Client: The target is the N-terminal part of a bifunctional DNA primase/polymerase from Lentzea jiangxiensis, and the sequence may be only one domain of it. The binder is a nanobody of 126 residues. These are the two starting chains, each numbered sequentially from its first residue.
Target sequence: MHGDPRPAGRSARWYSTVMGWRTDADESGGRLLLGRGIVAIDVPASWAPAVRATLERVERCTPALLLATTEPRVVFLAEADTSVLGQFQLPVGARFLTAPTMLRLPLASTAEQGGTIWYCPPDPAHRWLFPAGAVLQAVESAAAGGDASARPRRAGNSLFIG
Starting nanobody sequence: QVQLVESGGGLVQAGGSLRLSCAASGRTFSINAMGWFRQAQGKEREFVATIDWSDGYTYYTNSVKGRFTISRDDATNTVYLQMNSLKPEDTAIYYCAADTSPYYLLLGNEEDYGYWGQGTQVTVSS

Predicted starting complex, target first:
Amino acid sequence: MHGDPRPAGRSARWYSTVMGWRTDADESGGRLLLGRGIVAIDVPASWAPAVRATLERVERCTPALLLATTEPRVVFLAEADTSVLGQFQLPVGARFLTAPTMLRLPLASTAEQGGTIWYCPPDPAHRWLFPAGAVLQAVESAAAGGDASARPRRAGNSLFIG
Amino acid sequence: QVQLVESGGGLVQAGGSLRLSCAASGRTFSINAMGWFRQAQGKEREFVATIDWSDGYTYYTNSVKGRFTISRDDATNTVYLQMNSLKPEDTAIYYCAADTSPYYLLLGNEEDYGYWGQGTQVTVSS
């Protein structure tokens, strides 16, 4: 892990070689290219603490970006699984992201600018991502105000279908 | 509300160059990225190039990389597409699009571009 105290970002090369992520970068900045098994779930930042708490009952939270805009968002990275290959539903306010979406990556030493920082940083010792189904379940609970009932939910249409 | 108007299209021989312009007006402070898409007759509209308004990051579809350059002029709220070494397969209607989402630099995902121009025709003859 480069840099302590934890800077907001790393080099684009670090993300591709250490985390194995698809990246594209030039002298202006760097981007994570979704695809090849990596998807993301975008939520209002106000939901993020509840999502993180749910995921951390199991393991260190999946990497997540904070988009520090006028209406802040948090984007949780996930590994695609069967829960997102068919029909599924998302709470109003959440978005499912996949290829060809690119996400702004925080870059080292100059990465504080541009409004994107790590909410949950990647850890080279724990390079796997949470399965998308686990993230979706945490998001559904956060949107419902923390309803922890074990009621099953039916998968619905994916966000890309409309 | 944002309005986009493209110009600069036309007929050009293969190997030639064109420069497209897209002028944005209205609530332009909300624009976070601008890009170009194109649609050839009988095909789906496809991503060409985009520029992130916050940091100037540019990205191109592979078939135009090295030949096309996207740029912007903040003073006039205008984005340009300089198209060099044009090929017949570049023939299409070119659309300018604006994204008001500050956290995406969007490739090929038309649903995230909230504002669109009417398009300008580019025809490349052999």
What does the site on the target look like?

Consultant: It is a mixed surface. Strands supply greasy side chains (Leu33, Leu67, Leu97, Met102, Leu103) and several positive ones (Arg31, Arg73, Arg95, Arg104, Arg153), along with the acidic Asp24 and Asp42. Loops add Thr69, Thr70, Glu71, Pro100 and Thr101. Structures and binding outcomes here are all computed, and none has been measured at the bench. The starting nanobody has no reliable predicted placement on this surface, so its contacts can't be described.

Client: The first candidate carries two substitutions in CDR3, the nanobody's third variable loop: p.Tyr104Thr and p.Leu105Gly. How does it fare?

Consultant: It comes out far ahead of the start in the prediction and becomes the best design so far. The model now settles on a placement. The backbone of binder Gly105 hydrogen-bonds with the backbone of target Arg104, while binder Thr104 only grazes Thr69 and Arg104. Swapping two bulky side chains for small ones may let the loop come close to the strand. Since the two arrive together, neither can be given the credit.

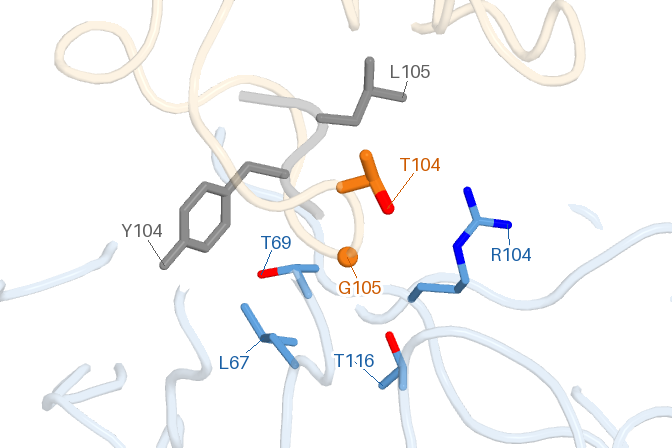
Close-up of p.Tyr104Thr and p.Leu105Gly, with the old side chains in gray, the new ones in orange and target residues Leu67, Thr69, Arg104 and Thr116 in blue. Throughout, dashed lines are the polar contacts of just the one model drawn; the description keeps to bonds found in a majority of the models.

Client: Next, still in CDR3, a candidate with p.Pro102Glu. What does the prediction say?

Consultant: It is superior by the score, by a plain margin, and is carried forward. Binder Pro102 rests against target Glu71. Binder Glu102 instead forms a hydrogen bond to target Thr70. The likely reason is polarity: a glutamate side chain can hydrogen-bond with a threonine, and a proline side chain cannot.

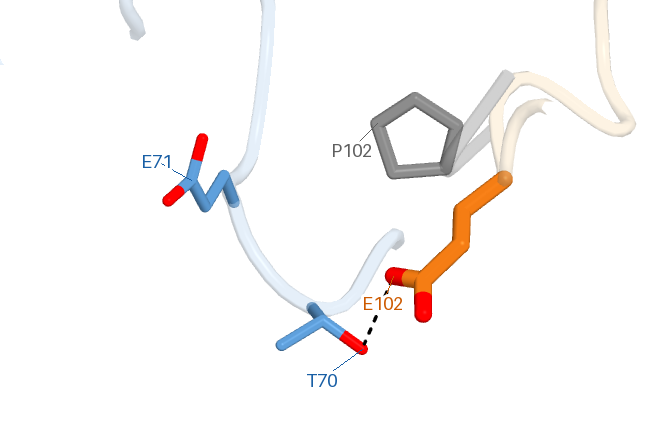
Close-up of p.Pro102Glu beside target residues Thr70 and Glu71.

Client: Moving to CDR2, the second variable loop, what happens with p.Trp53Leu?

Consultant: Predicted affinity is much lower, so the best design so far keeps its tryptophan. The contacts don't explain this. Neither Trp53 nor Leu53 holds a steady contact with the target, so the cause may lie within the nanobody itself, but nothing here shows it.

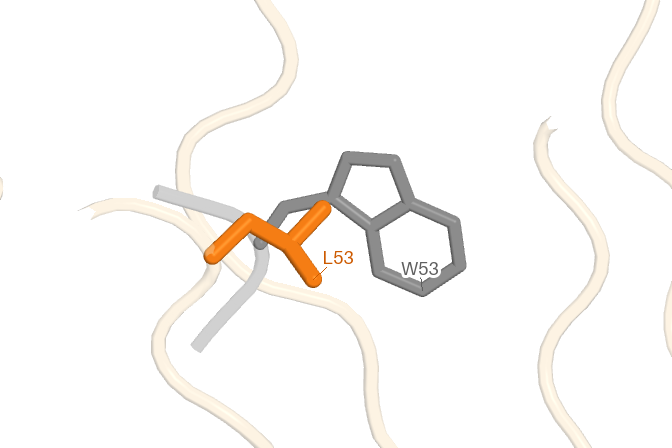
Close-up of p.Trp53Leu, where no target residue is close enough to be drawn.

Client: Also in CDR2, how about a candidate with p.Tyr57Glu?

Consultant: A large predicted loss, and it is set aside. In the best design so far, Tyr57 hydrogen-bonds to target Asp24 and lies against Asp24, Arg31 and Met102. With Glu57, the model no longer finds a dependable placement. Glutamate lacks the aromatic ring and brings a negative charge near the acidic Asp24, which probably counts against it.

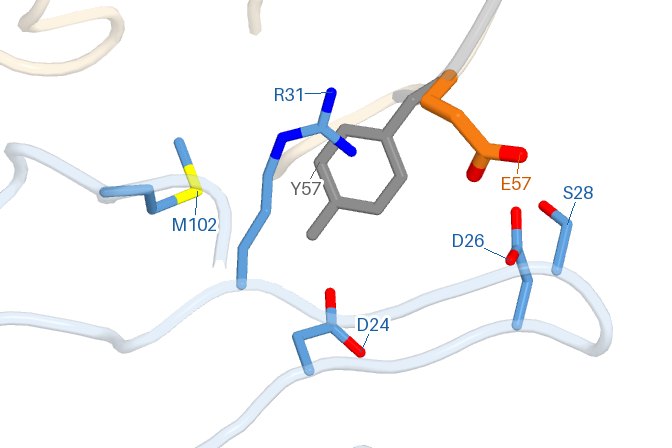
Close-up of p.Tyr57Glu, the variant laid onto the earlier design's pose, near target residues Asp24, Arg31 and Met102.

Client: Back to CDR3, and to a position that has already changed once. What does p.Gly105Trp do?

Consultant: It falls far behind in the prediction, and Gly105 stays. Trp105 does gain greasy contacts with target Leu67, Val75 and Leu103, but the backbone hydrogen bond with Arg104 disappears. So do two contacts elsewhere: the backbone hydrogen bond between binder Leu107 and target Met102, and the salt bridge between binder Glu111 and target Arg153. The large side chain seems to push the loop out of its favored position.

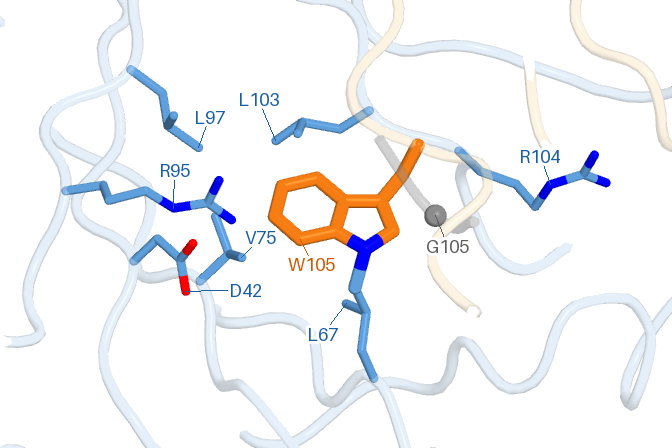
Close-up of p.Gly105Trp near target residues Leu67, Val75, Leu103 and Arg104.

Client: Two residues along, there is a candidate with p.Leu107Thr. Does it help?

Consultant: No, it is expected to reduce affinity strongly, and the best design so far is unchanged. Leu107 touches target Met102 twice over, through a backbone hydrogen bond and through its greasy side chain. With Thr107, no trustworthy placement remains. Threonine is smaller and more polar, so it is probably a poorer partner for methionine.

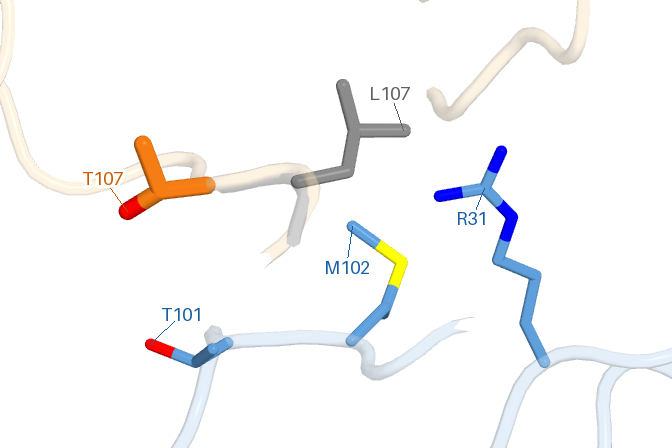
Close-up of p.Leu107Thr near target residues Arg31, Thr101 and Met102.

Client: Position 105 again, this time with a much smaller step: p.Gly105Ala?

Consultant: This one is expected to enhance affinity, by a plain margin, and it becomes the best design so far. Ala105 keeps the backbone hydrogen bond with target Arg104 and adds a contact with Thr116. Elsewhere, binder Tyr103 now also rests against target Thr69. A single methyl group appears small enough to fill a little space without disturbing the loop.

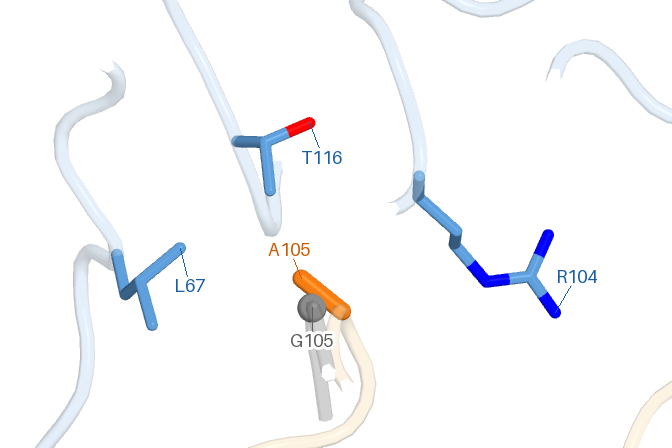
Close-up of p.Gly105Ala near target residues Leu67, Arg104 and Thr116.

Client: There is another glycine in the same loop. What about p.Gly108Tyr?

Consultant: It is far inferior by the score and goes no further. Gly108 makes only slight contact with target Pro100 and Thr101, yet Tyr108 leaves the model without a convincing placement. Size is the simplest explanation: there may be no room here for a large side chain.

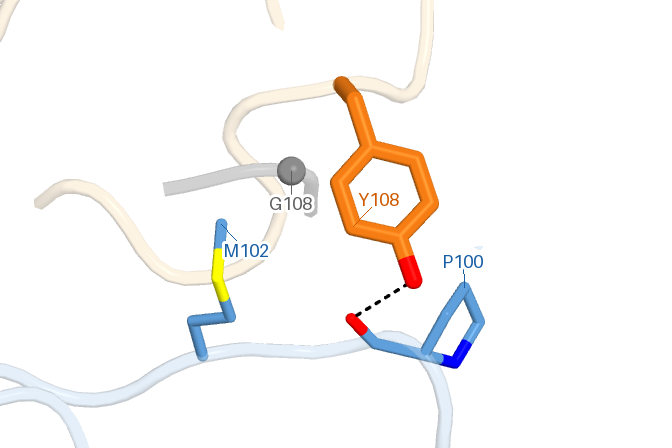
Close-up of p.Gly108Tyr near target residues Pro100 and Met102.

Client: Threonine has been tried at position 107. How does a bulkier, aromatic residue do there, in p.Leu107Tyr?

Consultant: Predicted affinity again drops by a wide margin, and Leu107 is retained. As with threonine, the placement is lost, and with it the contacts to target Met102. One replacement is smaller than leucine and the other larger, so the position seems to need both leucine's greasiness and something close to its size.

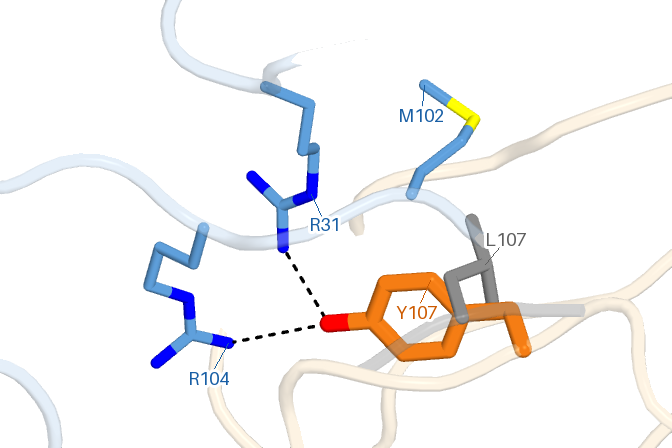
Close-up of p.Leu107Tyr near target residues Arg31, Met102 and Arg104.

Client: The neighboring position holds a leucine too. What comes of p.Leu106Met?

Consultant: A large predicted loss, so it is not kept. The local contacts give little warning: Leu106 lies against target Leu97 and Leu103, and Met106 keeps both and adds Thr101. Binder Tyr59 even gains a hydrogen bond to the backbone of Pro100. Against that, binder Ala105 loses Thr116, Leu107 loses its side-chain contact with Met102, and Tyr103 loses Arg73. Those losses may matter, but the contacts don't settle it.

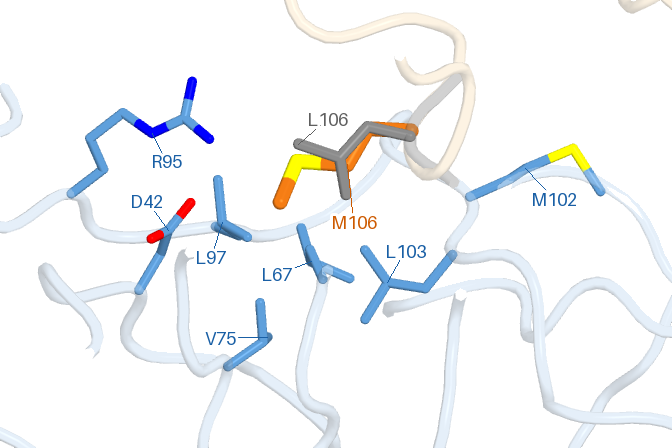
Close-up of p.Leu106Met near target residues Leu67, Leu97, Met102 and Leu103.

Client: And the other close relative at that position, p.Leu106Ile?

Consultant: It comes out plainly ahead in the prediction and is now the best design so far. Ile106 still rests against target Leu103, but trades Leu97 for Leu67. The residue stays greasy, which suits this patch. That can't be the whole story, though, because methionine is greasy as well, and the contacts don't show why isoleucine is preferred.

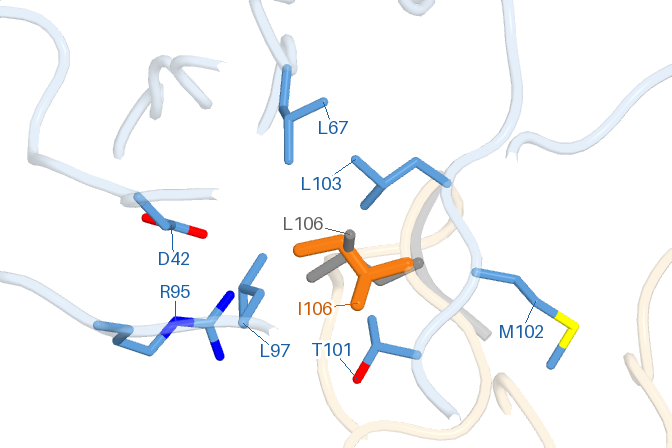
Close-up of p.Leu106Ile near target residues Leu67, Leu97 and Leu103.

Client: Returning to CDR2, what if position 59 takes a positive charge, as p.Tyr59Arg?

Consultant: The candidate ends up far behind by the score, and Tyr59 remains. That tyrosine lies against target Leu33 and Met102. With Arg59, the model has no placement it can rely on. A charged side chain is likely a poor substitute for an aromatic ring against two greasy residues.

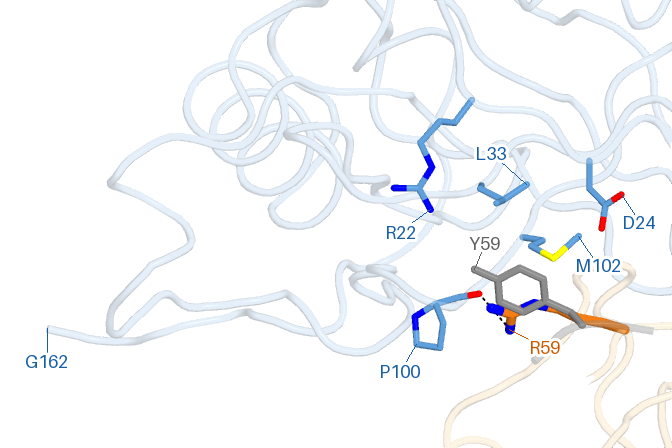
Close-up of p.Tyr59Arg near target residues Leu33, Pro100 and Met102.

Client: Glutamate has been tried at position 57. Does the opposite charge, p.Tyr57Arg, do any better?

Consultant: It doesn't: predicted affinity is again much lower, and the substitution is dropped. The tyrosine's contacts with target Asp24, Arg31 and Met102 can't be recovered in any reliable placement. Arginine could in principle attract Asp24, but it also faces the like charge of Arg31. With both charges failing, the aromatic ring looks like the feature that matters.

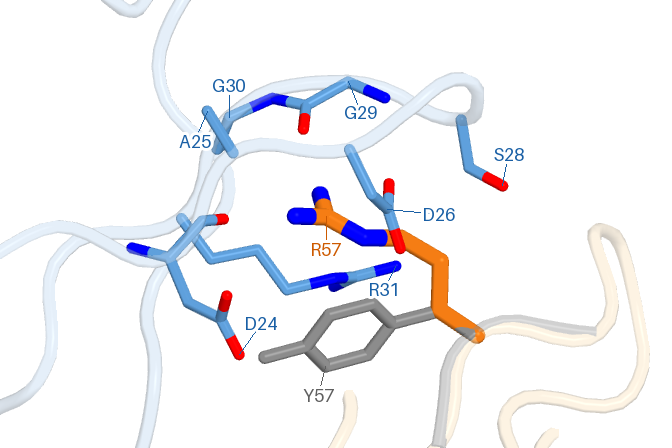
Close-up of p.Tyr57Arg, the variant laid onto the earlier design's pose, near target residues Asp24 and Arg31.

Client: At position 59, how does a small, uncharged side chain fare, as in p.Tyr59Thr?

Consultant: Poorly, with a large predicted loss, so Tyr59 stays in place. Thr59 still reaches target Met102 but no longer touches Leu33. The smaller side chain probably covers too little of the greasy surface.

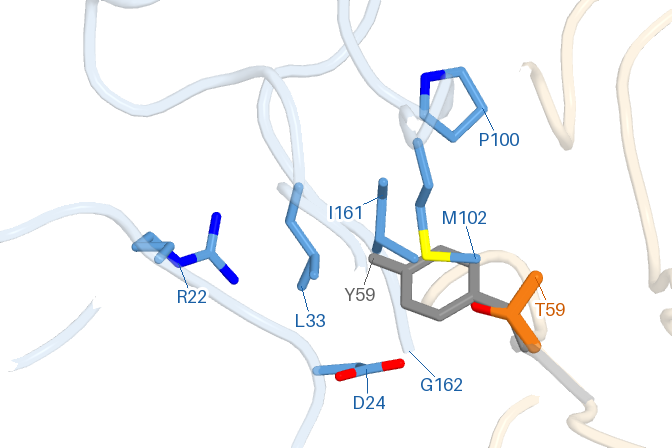
Close-up of p.Tyr59Thr near target residues Leu33, Pro100 and Met102.

Client: And p.Tyr59Asn, which is polar but a little larger than threonine?

Consultant: This too is expected to reduce affinity sharply, and the best design so far stands. Asn59 gains a hydrogen bond to the backbone of target Pro100 and keeps Met102, but Leu33 is lost again. Nearby, binder Tyr103 and Asn109 also shift some of their contacts. The new hydrogen bond apparently doesn't make up for the missing ring.

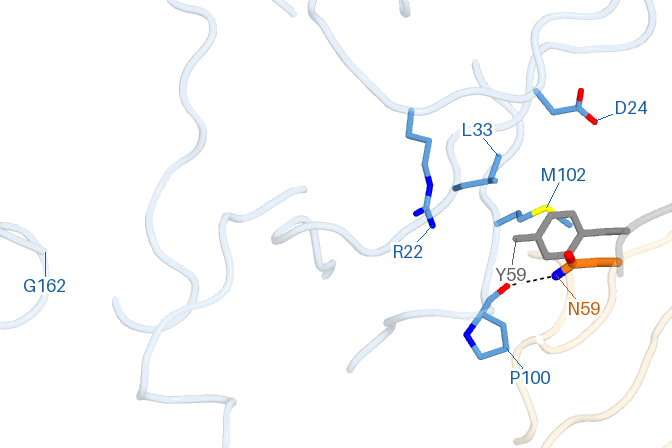
Close-up of p.Tyr59Asn near target residues Leu33, Pro100 and Met102.

Client: Which design finishes as the overall best?

Consultant: The one completed by p.Leu106Ile. Relative to the start it carries Glu102, Thr104, Ala105 and Ile106, and it is far superior by the score, with a confident predicted interface.
Final nanobody sequence: QVQLVESGGGLVQAGGSLRLSCAASGRTFSINAMGWFRQAQGKEREFVATIDWSDGYTYYTNSVKGRFTISRDDATNTVYLQMNSLKPEDTAIYYCAADTSEYTAILGNEEDYGYWGQGTQVTVSS

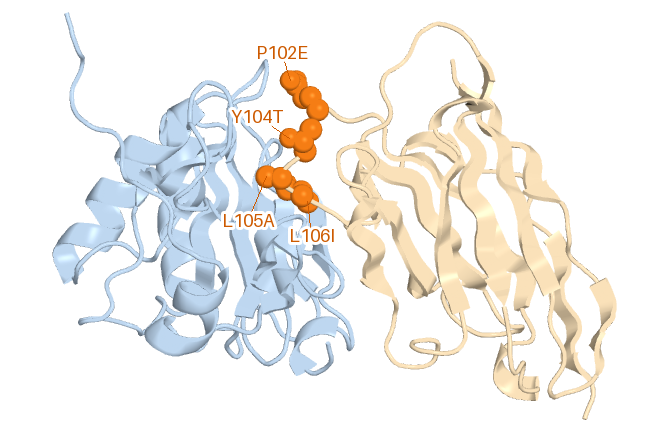
The whole final complex, with the target in pale blue, the nanobody in pale orange and the side chains that differ from the start as orange spheres.

Client: What, then, does this target want from a binder?

Consultant: The predictions favor a close-fitting CDR3 supported by two tyrosines in CDR2. Tyr57 and Tyr59 should stay aromatic: neither charge works at 57, and arginine, threonine and asparagine all fail at 59. In CDR3, position 105 favors alanine over glycine, and tryptophan is to be avoided. Position 106 favors isoleucine over leucine, with methionine well behind, and 107 wants leucine itself. Gly108 is best left alone, at least where tyrosine is the alternative. Glu102 suits the threonine loop, where it hydrogen-bonds to Thr70. Thr104 stays in doubt, because it was only tried together with a change at 105.

The final interface also pairs acids with the target's arginines: Asp52 and Asp55 with Arg31 and Arg104, Glu111 with Arg153, and Asp112 with Arg95. No candidate changes these acids, so keeping them is sensible but untested. Trp53 is worth keeping too, although its role is unexplained. Above all, the predictions warn against bulk at the tight CDR3 positions, and against trading the tyrosine rings for a charge or a single new hydrogen bond.